User: A phenylalanine on a helix of the target has the CDR2 loop of a nanobody gathered around it. The target is the pyocin activator protein PrtN from Pseudoalteromonas.

Target sequence: MTANSDGSKDMYMLAEDFETQLLRLYGSPVLSGENLSTALGYSSLDAFRQAIHRKTVPVPLYTMENRRGRYAYVKDVADFLATMSHKQP

Starting nanobody: QVQLVESGGGLVQSGDSLRLSCTASGRISDFWSVGWYRQAPGKRRELVADIFVGGLIIYADSVKGRFTISRDNTKDTVYLQMNSLKPEDTAVYYCNAAKGFDDPGYWGKGTQVTVSS

Structure prediction before any mutation:
């Protein structure tokens, strides 16, 4: 089975488009706090914190020794958003 | 419950323009994503254009450069400006809004767009 070459290409192009837009919008290769929570689609920062605790956040999260909170790479968020662009009823 | 009502569809000639509107019964700014999908007979519903939080916008390759999505939060309305219409754009166009990534969201009843050659 040819591995959805057209579908994979569409997803790759969508993800690159999202990455470019996110970098332009936020000016940083990483997101954290309220910006990350909003970009991932959580209804509130509290909902995001609960998801972190339950380990249900749909992108890899990182910590830093001298900083509080969780960070995600814009690229990983962009990949996630690309997958959310294929909705069916 | 939020209701979405599409309008602006119709029968047009190839090369014409149409503008679709989708009005929400609630605040459209509260949604994580709002956008347009379409379904031709016998085909799967497919993405046309979406607006995500932060103003991120995506288009299907088949409509890029011809269609423009926008929204007016003061009117709780999402628009789809469709230029240079082709017969292959013929479909029922559906408005969709979702409150989060795992929310199937709300769908309108759809508006028919028919493009004759």
């Amino acid at each position: 089975m040819t591995a959805n070459s057209d579908g994979s290409k569409d997803m790759y192009m969508l993800a690159e488009d999202f990455e470019t837009q996110l970098l332009r919008l936020y000016g940083s290769p990483v997101l954290s706090g309220e910006n990350l929570s909003t970009a991932l689609g959580y209804s509130s920062l509290d909902a995001f914190r609960q998801a972190i605790h339950r380990k249900t956040v749909p992108v890899p999260l990182y910590t830093m020794e001298n900083r509080r909170g969780r960070y995600a790479y814009v690229k990983d968020v962009a990949d996630f958003l690309a997958t959310m662009s294929h909705k069916q009823p | 419950q939020v209701q979405l009502v599409e309008s602006g569809g119709g029968l047009v000639q190839s090369g014409d323009s149409l503008r679709l509107s989708c009005t929400a019964s609630g605040r459209i700014s509260d949604f994580w994503s709002v956008g347009w999908y379409r379904q031709a007979p016998g085909k799967r519903r497919e993405l046309v254009a979406d607006i995500f939080v932060g103003g991120l916008i995506i288009y299907a390759d088949s409509v890029k450069g011809r269609f423009t999505i926008s929204r007016d939060n003061t009117k709780d309305t999402v628009y789809l400006q469709m230029n240079s219409l082709k017969p292959e754009d013929t479909a029922v166009y559906y408005c969709n809004a979702a409150k989060g990534f795992d929310d199937p969201g709300y769908w309108g009843k759809g508006t028919q767009v028919t493009v004759s050659s």

How do the two meet?

Expert: That residue is the target's Phe18, with numbering sequential along each chain rather than by an antibody scheme. Nearby, the binder's Trp32 lies against target Leu40, Gly41, Phe80, Leu81 and Met84, while the framework meets the target's C-terminal tail. All structures and outcomes here come from computational prediction, with no binding measured.

User: The first mutation is F101P, in CDR3, where Phe101 rests on target Tyr42, Pro58, Phe80 and Met84. Is predicted affinity enhanced over the starting design?

Expert: No, greatly diminished, and the mutant has no reliable pose. Proline removes the aromatic ring and constrains the backbone, either of which could unsettle the loop.

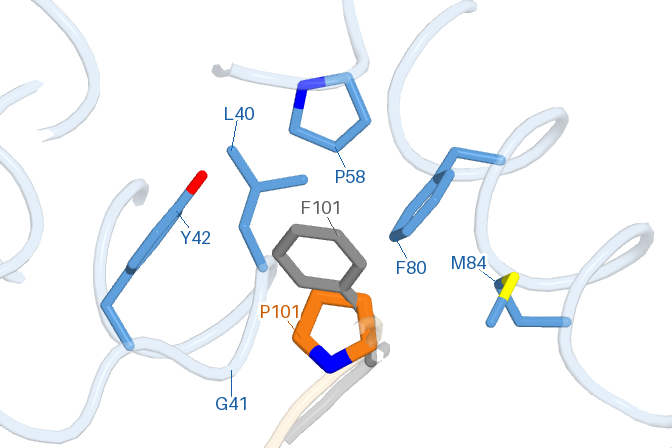
F101P beside target Tyr42, Pro58, Phe80 and Met84, with the old side chain gray, the new one orange and target residues blue. Dashes in these pictures mark polar contacts in a single prediction; the text counts only contacts that most of the models share.

User: In CDR2, Ile57 hydrogen-bonds through its backbone to target Gln21. After I57Y, does predicted binding go down?

Expert: Yes, it goes down, and the placement becomes uncertain. Tyrosine has the same backbone groups, so its bulky ring may be the difficulty.

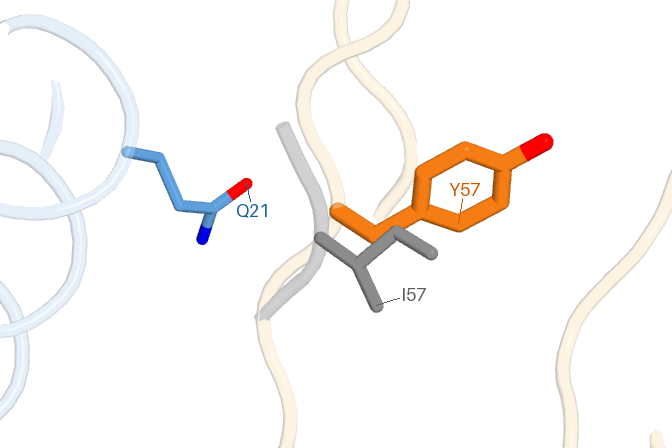
I57Y beside target Gln21.

User: Its neighbor Leu56 lies against target Phe18 and Leu22. After L56W, is the binder predicted to attach better?

Expert: No, less well, with no dependable pose. Tryptophan is hydrophobic too, but probably too large for this spot on the helix.

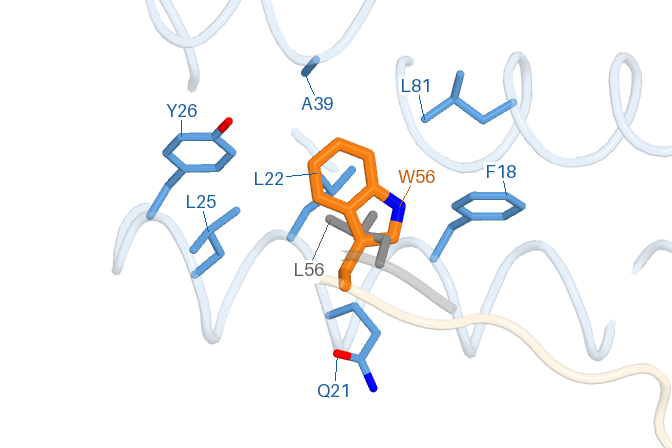
L56W among target Phe18, Gln21, Leu22 and Leu25.

User: F101K replaces the ring that rests on target Tyr42, Pro58, Phe80 and Met84. Predicted gain, loss or no change?

Expert: Gain, so this mutant becomes the running best. Lys101 keeps Tyr42, Pro58 and Phe80, gives up Met84, and adds Leu40 and Gly41, with a backbone-to-backbone hydrogen bond to Gly41. The binder's Trp32 also bonds to the target's Thr38 backbone and touches Ala39. Lysine's long hydrocarbon stem can pack against rings, and its flexibility may let the loop settle closer.

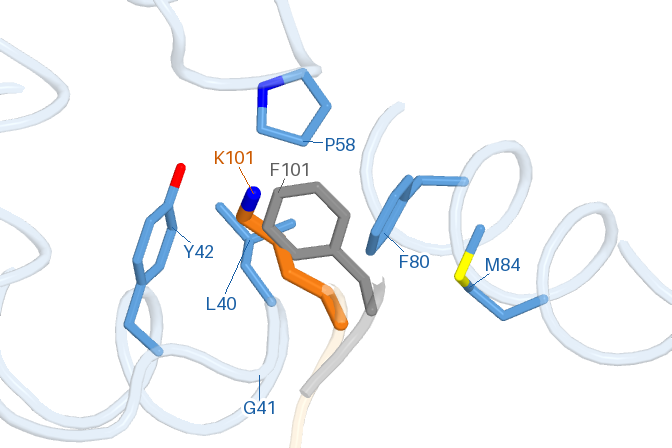
F101K with target Leu40, Gly41, Tyr42, Pro58 and Phe80.

User: Ala98 in CDR3 only grazes target Lys87. What is the expected effect of A98Q?

Expert: It is expected to enhance binding, and is carried forward. Gln98 just brushes target Met84. The binder's Leu56 picks up Gln21, but Trp32 loses Ala39 and Phe80, and binder Asp61 nears the like-charged target Asp17. These mixed changes do not explain the gain.

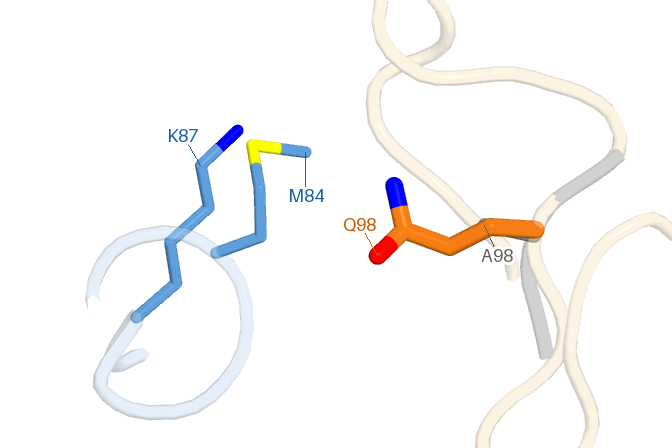
A98Q near target Met84 and Lys87.

User: Gly54 in CDR2 hardly reaches target Leu25. Is the G54I mutant predicted to outperform the running best?

Expert: No, it underperforms. Ile54 finds target Thr38 and Ala39, and other contacts form nearby, but the binder's framework loses hydrogen bonds to Ser85 and Gln88 and its contact with Leu14. Those losses may outweigh the new packing.

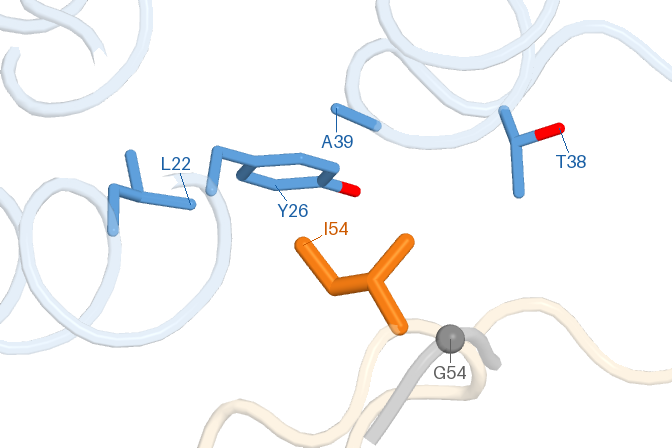
G54I with target Leu22, Tyr26, Thr38 and Ala39.

User: Next are W32S, L56I and K101I together. On the target, Trp32 bonds to the Thr38 backbone and covers Leu40, Gly41 and Leu81; Leu56 touches Phe18, Gln21 and Leu22; and Lys101 spans Leu40 to Tyr42, Pro58 and Phe80. Is predicted affinity enhanced?

Expert: No, diminished. Ser32 retains only Gly41, whereas Ile56 adds Leu25 and Ile101 keeps most of the lysine's contacts, including the backbone bond. Losing tryptophan's broad surface is the likeliest cause, though the mutations are not separated.

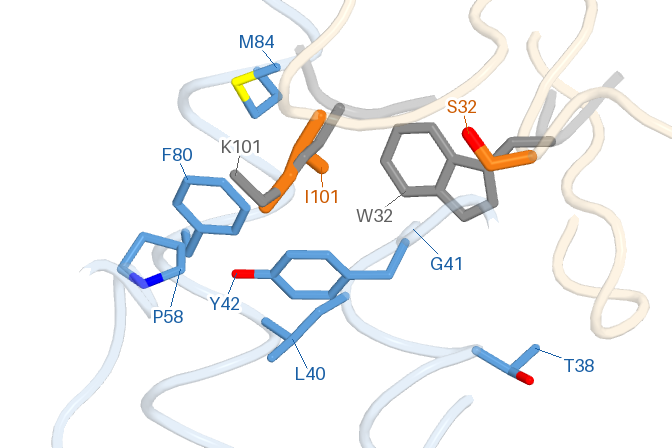
K101I and W32S with target Thr38, Leu40, Gly41, Tyr42 and Phe80.

User: Consider F52R, I58T and Y59F, in CDR2. Phe52 touches target Phe18, Ile58 touches Asp17 and Phe18, and Tyr59 skims Asp17. Does predicted binding go down?

Expert: Yes, steeply, and no trustworthy pose emerges. A charged arginine probably suits the hydrophobic surface at Phe18 poorly, but the other mutations could contribute.

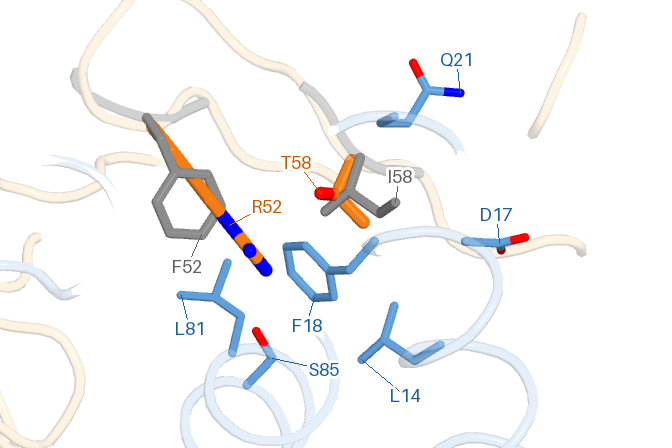
F52R and I58T, laid onto the earlier design's pose, near target Asp17, Phe18 and Leu81.

User: Now S33L, I57T and I58S. Ser33 in CDR1 has no lasting contact in the running best, Ile57 grazes target Gln21, and Ile58 lies on Asp17 and Phe18. Is the binder predicted to attach better?

Expert: Yes, better, and all three are carried forward. The pose shifts: Leu33 brushes target Met84, Thr57 makes the backbone bond to Gln21, and Ser58 touches Phe18 and hydrogen-bonds to Ser85. The binder's Trp32 gains Phe80, Met84 and a bond to the Ala39 backbone, while some framework contacts go. Smaller CDR2 side chains may allow a snugger fit, but no single mutation can take the credit.

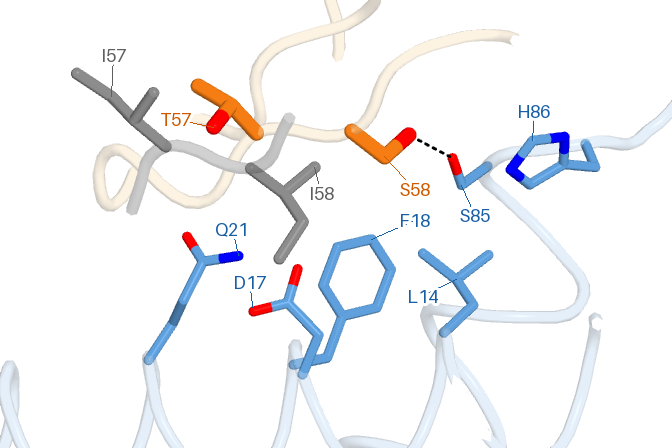
I58S and I57T with target Asp17, Phe18, Gln21 and Ser85.

User: Phe31 in CDR1 has no consistent contact with the target. Predicted gain, loss or no change from F31L?

Expert: Gain, and it joins the running best. Leu31 makes no consistent contact either, so the interface offers no explanation; an effect on the loop's shape is possible.

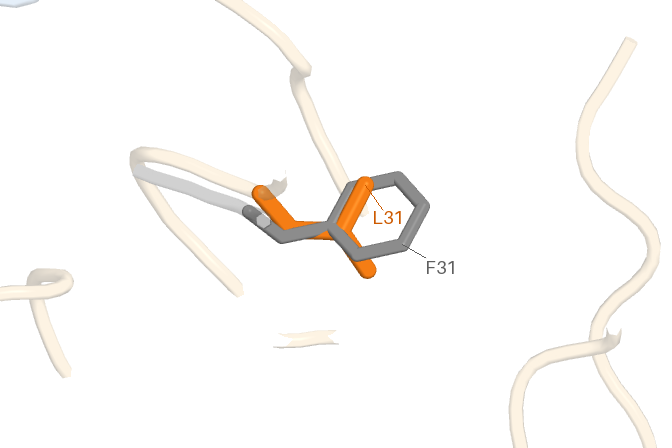
F31L, with no target residue close enough to draw.

User: Leu33 just brushes target Met84. What is the expected effect of L33F?

Expert: Essentially none is expected, so leucine stays. Phe33 finds no stable partner, although the binder's Val53 gains target Thr38. The larger ring seems to have little to grip.

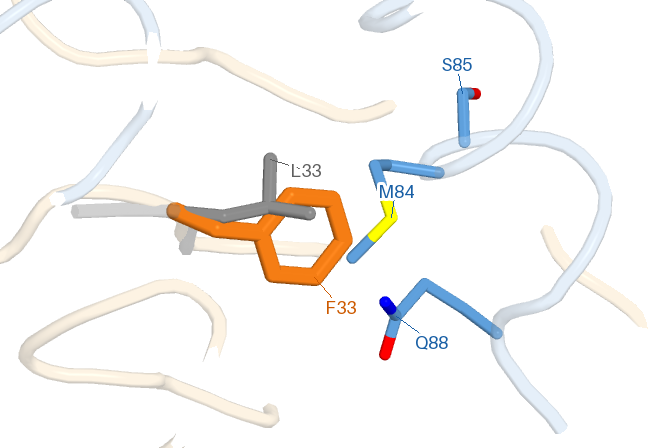
L33F near target Met84, Ser85 and Gln88.

User: Take G54I, S58A and Q98I together. Gly54 skims target Leu25 and Tyr26, Ser58 touches Phe18 and bonds to Ser85, and Gln98 now has no regular partner. Is this mutant predicted to outperform the running best?

Expert: Yes, it outperforms, and all three are kept. Ile54 sits on target Thr38 and Ala39, Ala58 keeps Phe18 without the hydrogen bond, and Ile98 has no regular partner either. G54I alone is unfavorable in the earlier design, so the shifted pose may accommodate it better, or its companions may supply the gain.

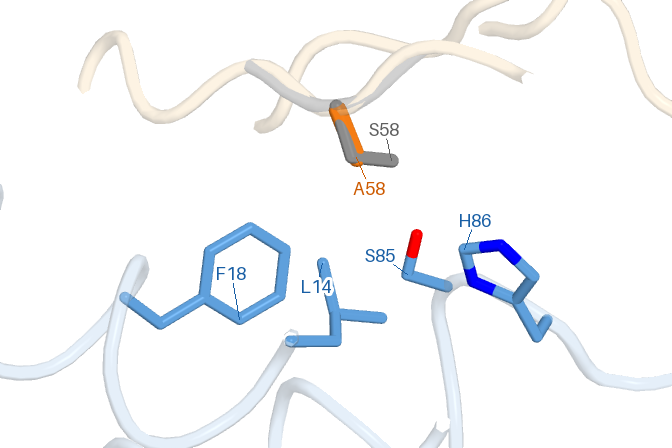
S58A with target Leu14, Phe18, Ser85 and His86.

User: Gly55 in CDR2 scarcely meets target Gln21. Does G55D enhance predicted affinity?

Expert: No, it is comparable, and glycine stays. Asp55 also only skims Gln21, while framework Tyr37 gains target Gln88. The new charge probably lies too far out to matter.

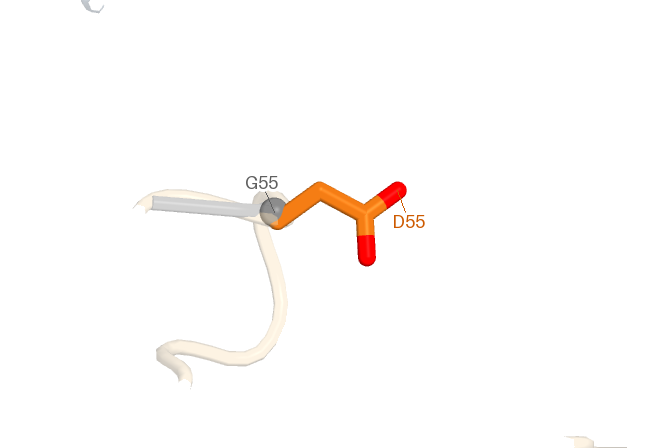
G55D, with no target residue close enough to draw.

User: Phe52 now lies among target Phe18, Leu81, Met84 and Ser85. After F52I, does predicted binding go down?

Expert: Yes, sharply. Ile52 keeps Phe18 and Leu81 but loses Met84 and Ser85. Hydrophobicity alone appears insufficient: the flat ring seems needed to span the gap between these two target helices.

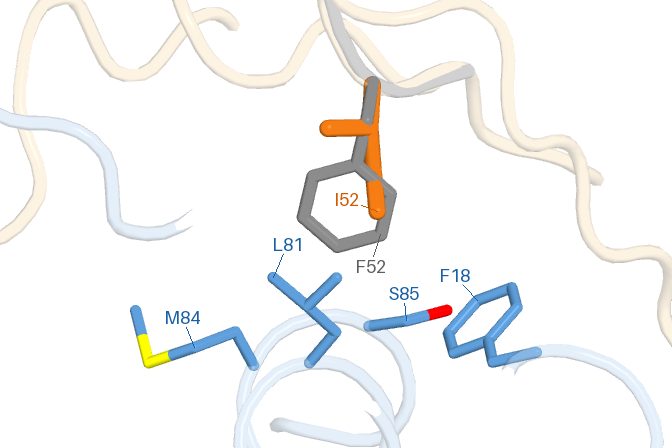
F52I with target Phe18, Leu81, Met84 and Ser85.

User: What about G55A, L56T and T57A? Gly55 skims target Gln21, Leu56 touches Phe18, Gln21 and Leu22, and Thr57 has the backbone bond to Gln21. Is the binder predicted to attach better?

Expert: No, far less well. Ala55 still skims Gln21 and Ala57 keeps the bond, but Thr56 no longer reaches Phe18. A shorter, more polar residue at 56 is the plausible cause, though it is not tested alone.

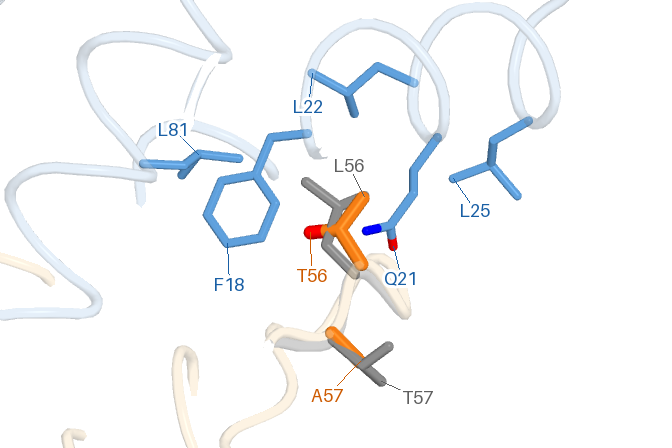
L56T and T57A with target Phe18, Gln21 and Leu22.

User: Then L33M, F52N and L56Y. Leu33 grazes target Met84 and Ser85, Phe52 contacts those plus Phe18 and Leu81, and Leu56 touches Phe18, Gln21 and Leu22. Predicted gain, loss or no change?

Expert: A large loss, with no credible pose. Asparagine removes the ring at 52, and tyrosine adds bulk at 56. Both echo unfavorable single mutations, but their shares cannot be separated from that of L33M.

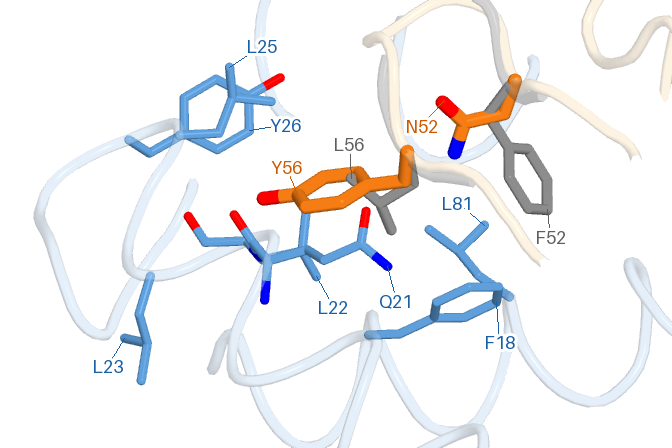
L56Y and F52N, laid onto the earlier design's pose, near target Phe18, Leu22 and Leu81.

User: Which design comes out best overall, and what does this target want?

Expert: The best carries F31L, S33L, G54I, I57T, I58A, A98I and F101K. It is predicted to bind far better than the start, with a confidently modelled interface.

Final nanobody: QVQLVESGGGLVQSGDSLRLSCTASGRISDLWLVGWYRQAPGKRRELVADIFVIGLTAYADSVKGRFTISRDNTKDTVYLQMNSLKPEDTAVYYCNAIKGKDDPGYWGKGTQVTVSS

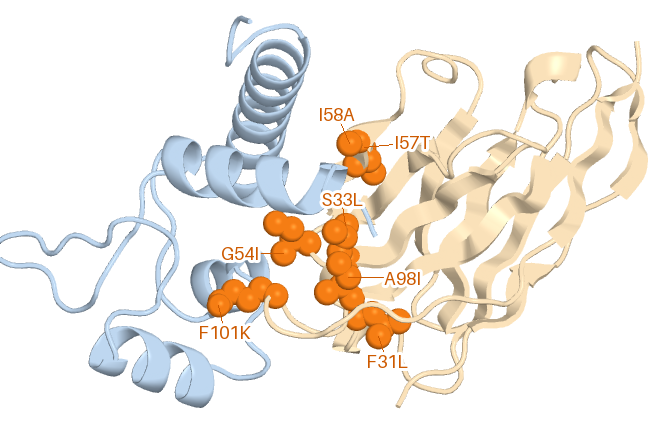
The final complex, target pale blue and binder pale orange, with side chains that differ from the start as orange spheres.

The predictions favor hydrophobic side chains of the proper shape around the target's Phe18 and Leu81. Binder position 52 wants its phenylalanine ring, and 56 a medium aliphatic residue, with leucine the best supported against Phe18 and Leu22. Tryptophan at 32 covers target Leu40, Gly41, Phe80, Leu81 and Met84, though its importance is inferred only from a combined mutant.

At 101 they favor lysine, lying along target Tyr42, Pro58 and Phe80 with its backbone bonded to Gly41. Small residues at 57 and 58 fit beside Gln21 and Phe18, and isoleucine at 54 can cover Thr38 and Ala39, depending on context. Leucine at 31 helps without steady contact, while 33 and 55 show some latitude.

They argue against proline at 101, large aromatics at 56 or 57, shrinking 32 or 56 to a small polar residue, and giving up the ring at 52.